Q: The target is a bacterial YdhG-like domain-containing protein: MHSKPKTVDDYISNFEPEVQTKLKAIREIVLEEAPKASECISYEMPTYKLRGNLVHFGAFKKHIGLYPTPGGISEFAQELAMYTGAKGSVQFPLDEDLPLDLIRRIVRFRVAQANDDTGG

The starting antibody Fv, numbered sequentially along each chain, is: VH: QVQLQESGPGLVKPSQTLSLTCSFSGFSITDELYGSGWIRQPSGKGLEWLAIISGQGDPDFNPSLKSRLTISKDTSKNQVSLKITSVTAADTAVYFCARIKIPTISFDSWGQGTLVTVSS VL: DIQMTQSTSSLSASVGDRVTITCRASQSIGDNLNWYQQKPGKAVKLLIWWILVLQSGVPSRFSGSGSGTDYTLTISSLQQEDFATYFCQQGDDEPITFGQGTKLEIK

Predicted complex (target, then binder):
């Protein structure tokens, strides 16, 4: 049983090396696209906030979950159609490479939403 | 459709252990994207969160009640159970089970509730 | 603990009215605010999650707004089936906490 993490560094350290590499890749994308976002752990999951929730991500038994809010899912629905998902989430299988370019575009879109007039 | 059904004793004597079971249909309690939990409502009062257990089996408890609570899963029966030890009249309430969606921490499906009365 | 306060415990209104119900958190909870509807003898129903996102199957006359510590639920044109008790809930930090509820009654 892993200890309940307090930081994203602690969270990532609890996983196997191959999973850590994927989590770090997503983290790096978020930090590059949203350098002013705050980073924390919310309900055992890496969480990024820029005026409000920007994106969450985490690792599960067989996939990595990305939670870019319903707006982030709907904007990219066609490109996300091949993945398992829900209104506010998408699953990327661990036995496949992450679609890092797509993930970056989703995060960039969410940053643009948060910076413009969606904060209201 | 996801359906939840609470099962409990109706009447429990003071100092005894209250045992409740929630049966799920249309949803697997092993789904990592969700948790399962219990909320209670004393007559004429608000809702009080008691506990959740993740799809992976990690429990979280309301700290004010933690010493008296046990939550467990029976994956073969697709059931979640709650026990409350050393009950008093203050434990008289309607008990609800619910599914919790992560990371939103929203209870997106509820049972209809079961009344438990603690009385001699 | 984050305390959620619904200062109005009961509200009377007529069918067709625009109704607002308020909720205040004792500290900032970001976007982690949800709304529920409760009717006697029925399962509690999630209406809105993360302040403003309508749960599937919930009529569009329901909407949410707010930020930081102050949140509202709005019913734009009240229907007979909307007479119920409404709860807010925060999911930002443990313990998970609910407001005390606002009962919406027919005038």

A: The structures and binding effects here are model predictions, so experiments might show something different.

Q: What happens with tryptophan in place of heavy Ile105 and leucine in place of light Trp50?

A: Ile105 rests against target Tyr43, and Trp50 against target Asn53 and His56. The variant ranks far worse than the start. No reliable pose emerges, so either added bulk or lost aromatic surface could be responsible.

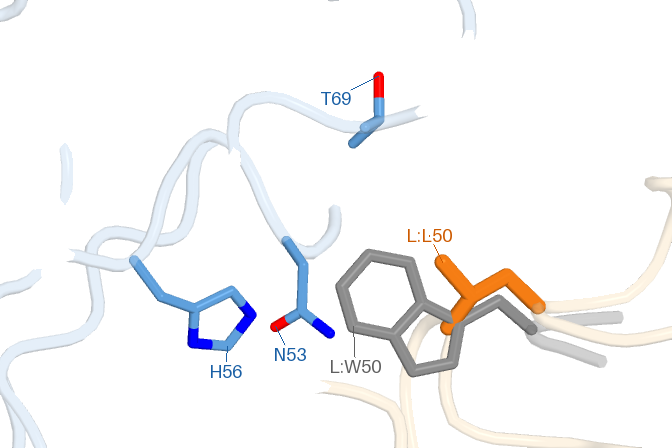
Leucine in place of light Trp50 near target Asn53, His56 and Thr69, with the old side chain gray, the new one orange and target residues blue. The close-ups each come from a single predicted structure, whose polar contacts are dashed; a bond that most other predictions lack is treated as absent in the text.

Q: And leucine in place of heavy Ile105, with tyrosine in place of light Asp92?

A: Ile105 touches target Tyr43, while Asp92 forms a salt bridge with target Lys49. The predicted effect is negative. The new contacts are uncertain, but neutral tyrosine cannot preserve that charge pair, which may contribute.

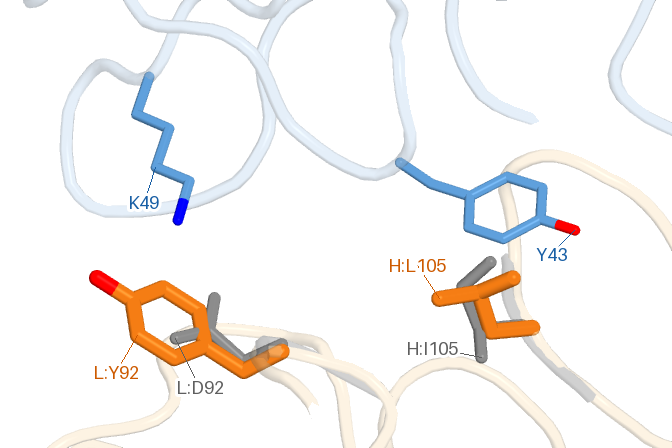
Light Tyr92 and heavy Leu105, overlaid on the earlier pose beside target Tyr43 and Lys49.

Q: What about threonine in place of light Asp31 and phenylalanine in place of light Trp49?

A: Asp31 lies against target Gly52 and Asn53, hydrogen bonding to the latter's backbone. Trp49, a framework residue, meets target Pro70. The modelled interaction gets much weaker, and without a dependable pose the two edits cannot be disentangled.

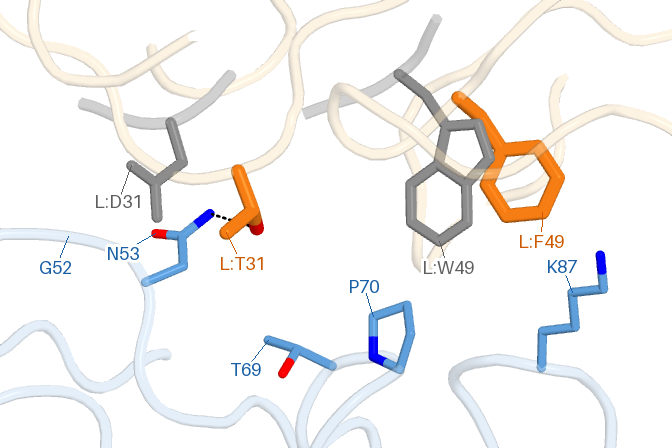
The edits to light Thr31 and Phe49, with target Gly52, Asn53 and Pro70.

Q: How does aspartate in place of heavy Glu32 fare alongside glutamine in place of light Trp50?

A: Glu32 contacts target Phe60 and Lys61, bonding to the lysine's backbone, and Trp50 meets target Asn53 and His56. This pair ranks worse. Its placement is unresolved, though shorter reach or the missing ring could matter.

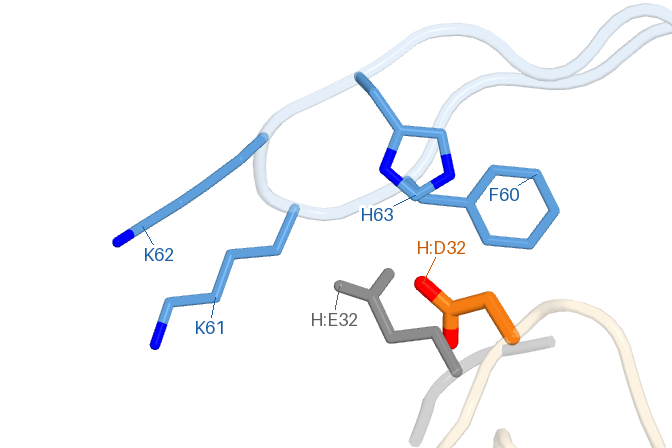
Aspartate in place of heavy Glu32, near target Phe60 and Lys61.

Q: And histidine in place of light Asp31, with valine in place of light Asn32?

A: Both original CDR-L1 residues hydrogen bond to target Asn53. The predicted effect is negative. No clear pose explains it, although valine's side chain cannot hydrogen bond.

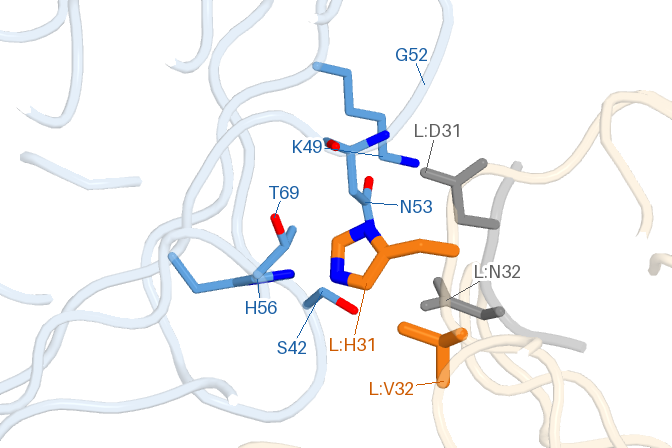
The edits to light His31 and Val32, with target Lys49, Gly52 and Asn53.

Q: What does arginine in place of heavy Ile105 do?

A: This CDR-H3 isoleucine leans on target Tyr43. With arginine, the modelled interaction gets much weaker. The geometry is uncertain, but a long, charged side chain probably suits this nonpolar contact poorly. The start remains the best design so far.

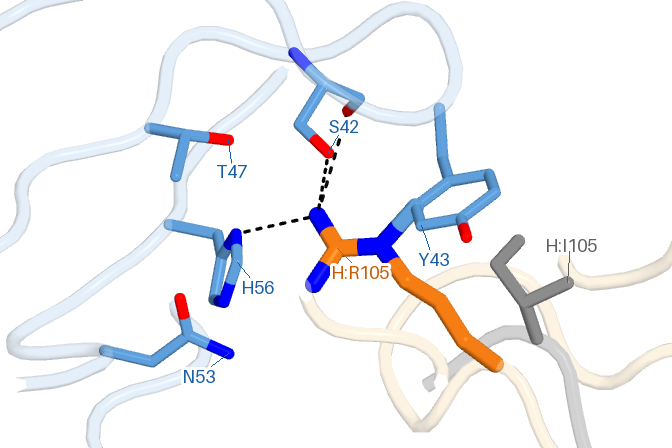
Arginine in place of heavy Ile105, with target Ser42, Tyr43 and Asn53.

Q: What about asparagine in place of heavy Asp58?

A: Asp58, in CDR-H2, sits near target Glu44, another negative charge. The variant ranks better and becomes the best design so far. Asn58 touches Glu44 and hydrogen bonds to it, probably turning repulsion into attraction with little change in size. Elsewhere, light Asp31 adds a hydrogen bond to target Asn53 and light Val53 meets target Lys87, while light Glu94 loses its salt bridge with target Lys4.

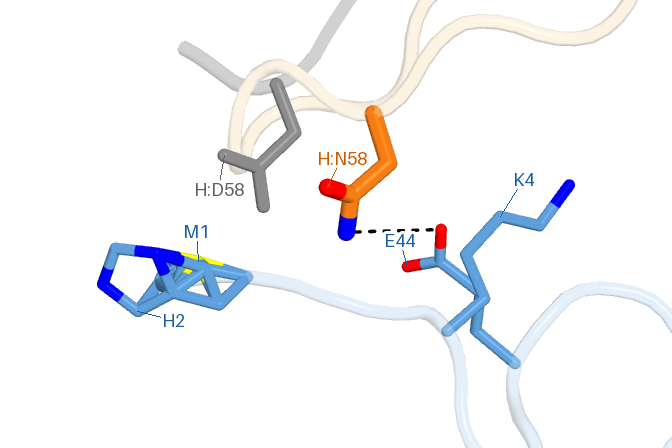
Asparagine in place of heavy Asp58, near target His2, Lys4 and Glu44.

Q: Building on that, what about leucine in place of heavy Pro59?

A: Pro59 only grazes target Lys4. The predicted effect is negative. Leucine makes similarly faint contact, so the contacts offer no explanation; proline may help shape the loop.

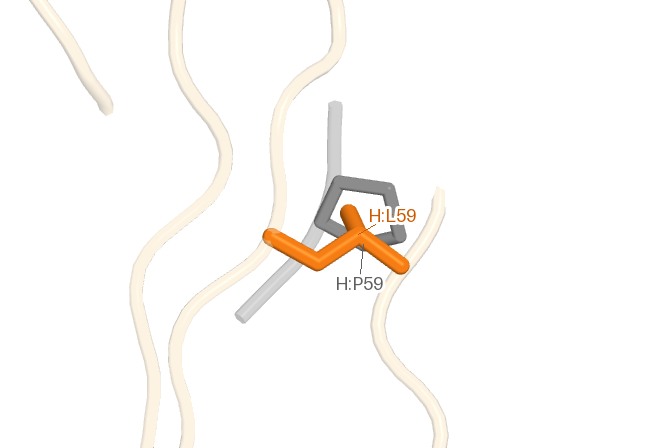
Leucine in place of heavy Pro59, with no target residue close enough to draw.

Q: And methionine in place of heavy Ile105, with serine in place of light Trp50?

A: Ile105 meets target Tyr43, and Trp50 now lies against target Asn53 and Thr69. The modelled interaction gets weaker. Methionine keeps its Tyr43 contact, but serine merely brushes target Pro70. Heavy Ile52 loses contact with target Tyr43, and light Asp31 loses its bond to target Asn53's backbone. Removing the large ring is a plausible cause, though the trial does not isolate it.

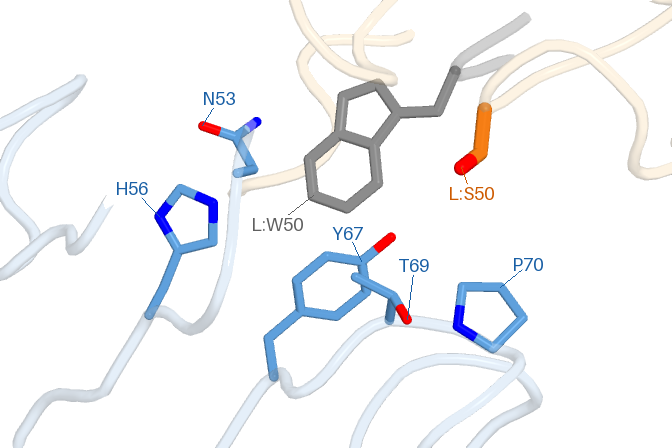
Serine in place of light Trp50, with target Asn53, Thr69 and Pro70.

Q: What comes of threonine in place of heavy Pro59 and glycine in place of heavy Lys101?

A: Pro59 scarcely reaches target Lys4, and Lys101 has no consistent target partner. The variant ranks worse. Contacts are essentially unchanged, so greater loop flexibility is only a guess.

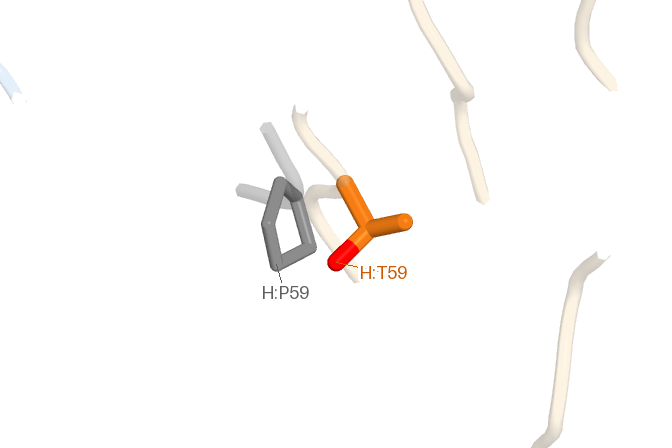
Threonine in place of heavy Pro59, with no target residue near enough to show.

Q: How about tyrosine in place of light Trp49?

A: In the best design so far, Trp49 touches target Pro70 and Lys87. The predicted effect is negative. Tyrosine only skims Lys87, and light Asp31 and Trp50 lose their packing against target Asn53, although heavy Pro59 gains a backbone hydrogen bond to target Lys4. The smaller ring probably fills this space less well.

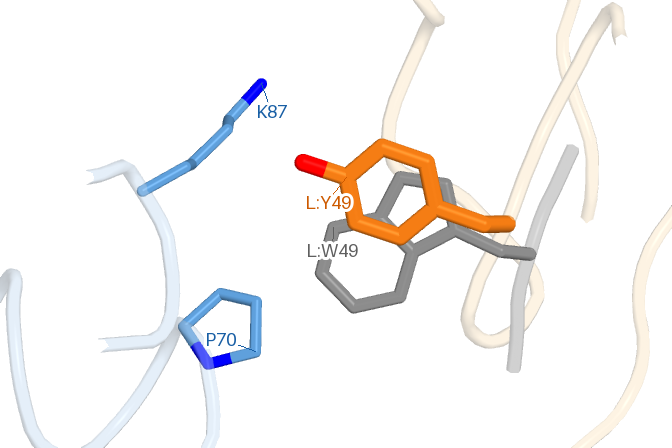
Tyrosine in place of light Trp49, beside target Pro70 and Lys87.

Q: And asparagine in place of heavy Gln56, with leucine in place of heavy Pro103?

A: Gln56 lightly touches target Glu44, while Pro103 nestles among target Met45, His56 and Tyr67. This combination ranks far worse. It has no trustworthy pose; disturbing the proline's snug fit is plausible, but either edit could contribute.

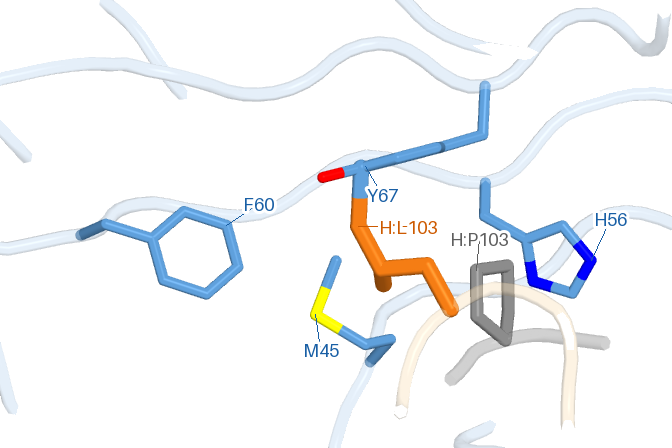
Leucine in place of heavy Pro103, among target Met45, His56, Phe60 and Tyr67.

Q: What about valine in place of heavy Ile105 and aspartate in place of light Asn32?

A: Ile105 contacts target Tyr43, and Asn32 hydrogen bonds to target Asn53. The modelled interaction gets much stronger, and both edits carry forward. Both contacts survive, and Asp32 adds a salt bridge with target Lys49. Heavy Pro59's backbone also bonds to target Lys4, and heavy Ile102 meets target Met45. The charge pair may help, and smaller valine may let the loop settle, but neither edit is tested alone.

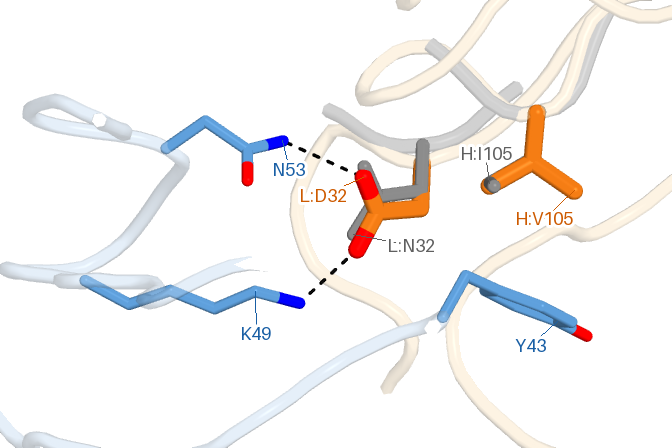
The edits to light Asp32 and heavy Val105, with target Tyr43, Lys49 and Asn53.

Q: What does leucine in place of light Asp31 do?

A: Asp31 sits against target Gly52 and Asn53, bonding to the latter's backbone and side chain. The predicted effect is strongly negative. Leucine touches target Asn53 and Thr69 and bonds to Asn53 through its own backbone. Light Trp50 loses contact with target Asn53, and heavy Ile102 with target Met45. Nonpolar packing apparently cannot replace aspartate's hydrogen bonding.

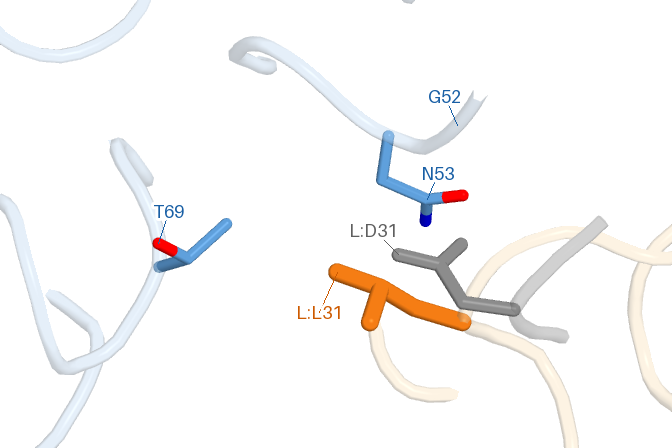
Leucine in place of light Asp31, near target Gly52, Asn53 and Thr69.

Q: And leucine in place of heavy Val105, with tyrosine in place of light Asp31?

A: Val105 rests on target Tyr43, and Asp31 engages target Gly52 and Asn53. The pair ranks far worse. Leucine still meets Tyr43, but tyrosine hardly reaches Asn53. Heavy Pro59, heavy Ile102 and light Trp49 lose their respective interactions with target Lys4, Met45 and Pro70. Extra bulk at either position may shift the interface.

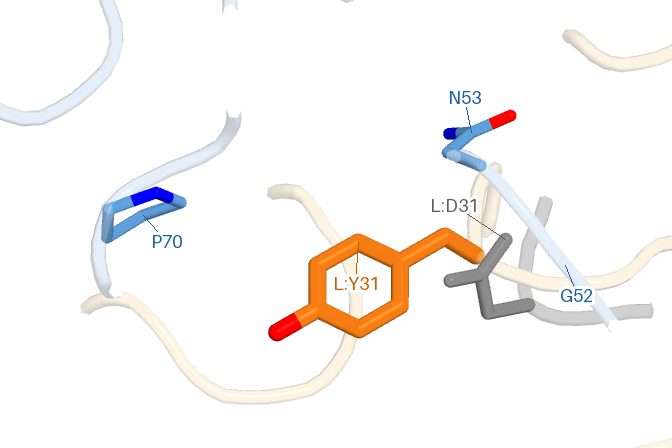
Tyrosine in place of light Asp31, with target Gly52, Asn53 and Pro70.

Q: How about tyrosine in place of heavy Asp60 and glutamate in place of light Asp92?

A: These aspartates form salt bridges with target Lys4 and Lys49, respectively. The predicted effect is positive, and both edits are kept. Tyr60 gives up its bridge but lies against target Lys4, Tyr43 and Glu44, hydrogen bonding to Glu44. Glu92 retains the Lys49 bridge. Broader packing and less negative charge near Glu44 may explain the gain, though glutamate could share the credit.

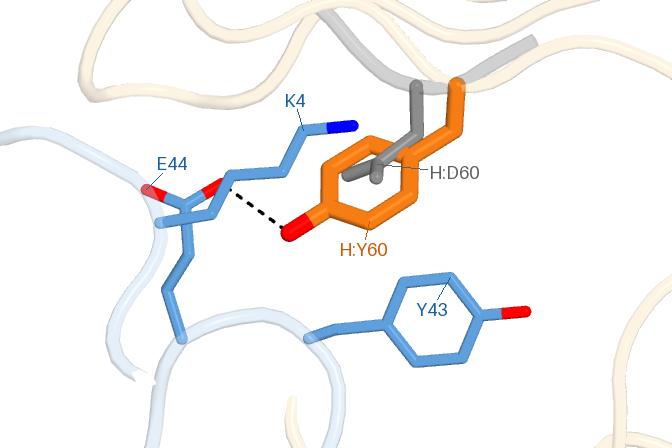
Tyrosine in place of heavy Asp60, beside target Lys4, Tyr43 and Glu44.

Q: Which design ranks best overall?

A: The one carrying heavy Asn58, Tyr60 and Val105 with light Asp32 and Glu92. It ranks far better than the start and has a confidently predicted interface. Its sequence is: VH: QVQLQESGPGLVKPSQTLSLTCSFSGFSITDELYGSGWIRQPSGKGLEWLAIISGQGNPYFNPSLKSRLTISKDTSKNQVSLKITSVTAADTAVYFCARIKIPTVSFDSWGQGTLVTVSS VL: DIQMTQSTSSLSASVGDRVTITCRASQSIGDDLNWYQQKPGKAVKLLIWWILVLQSGVPSRFSGSGSGTDYTLTISSLQQEDFATYFCQQGEDEPITFGQGTKLEIK

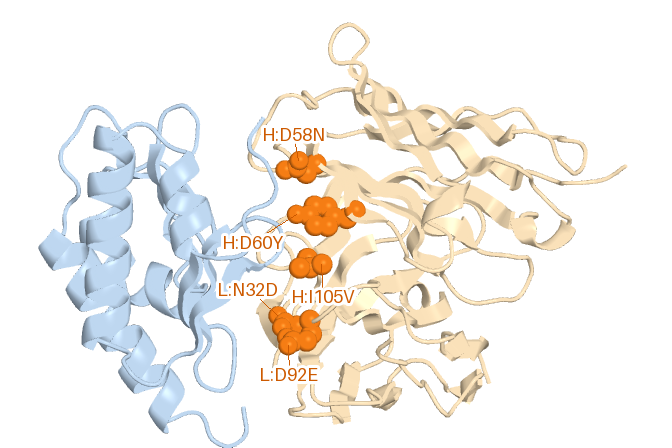
The final complex, with the target pale blue, the binder pale orange and side chains that differ from the start as orange spheres.

Q: What does this target want from a binder?

A: The predictions favor acidic side chains at light 32 and 92 around target Lys49, but neutral hydrogen bonders at heavy 58 and 60 around target Glu44. They favor light Asp31 against target Asn53, and broad tryptophan rings at light 49 and 50 across target Pro70, Asn53 and His56.

In the heavy chain, the favored design sets compact Val105 on target Tyr43, Ile102 and Pro103 on target Met45, and Glu32 and Leu33 on target Phe60. Several of these preferences rest on paired edits or contacts alone.

The predictions argue against long or bulky residues at heavy 105, smaller substitutes for those tryptophans, negative charge beside target Glu44, and replacing light Asp31 or heavy Pro59 and Pro103.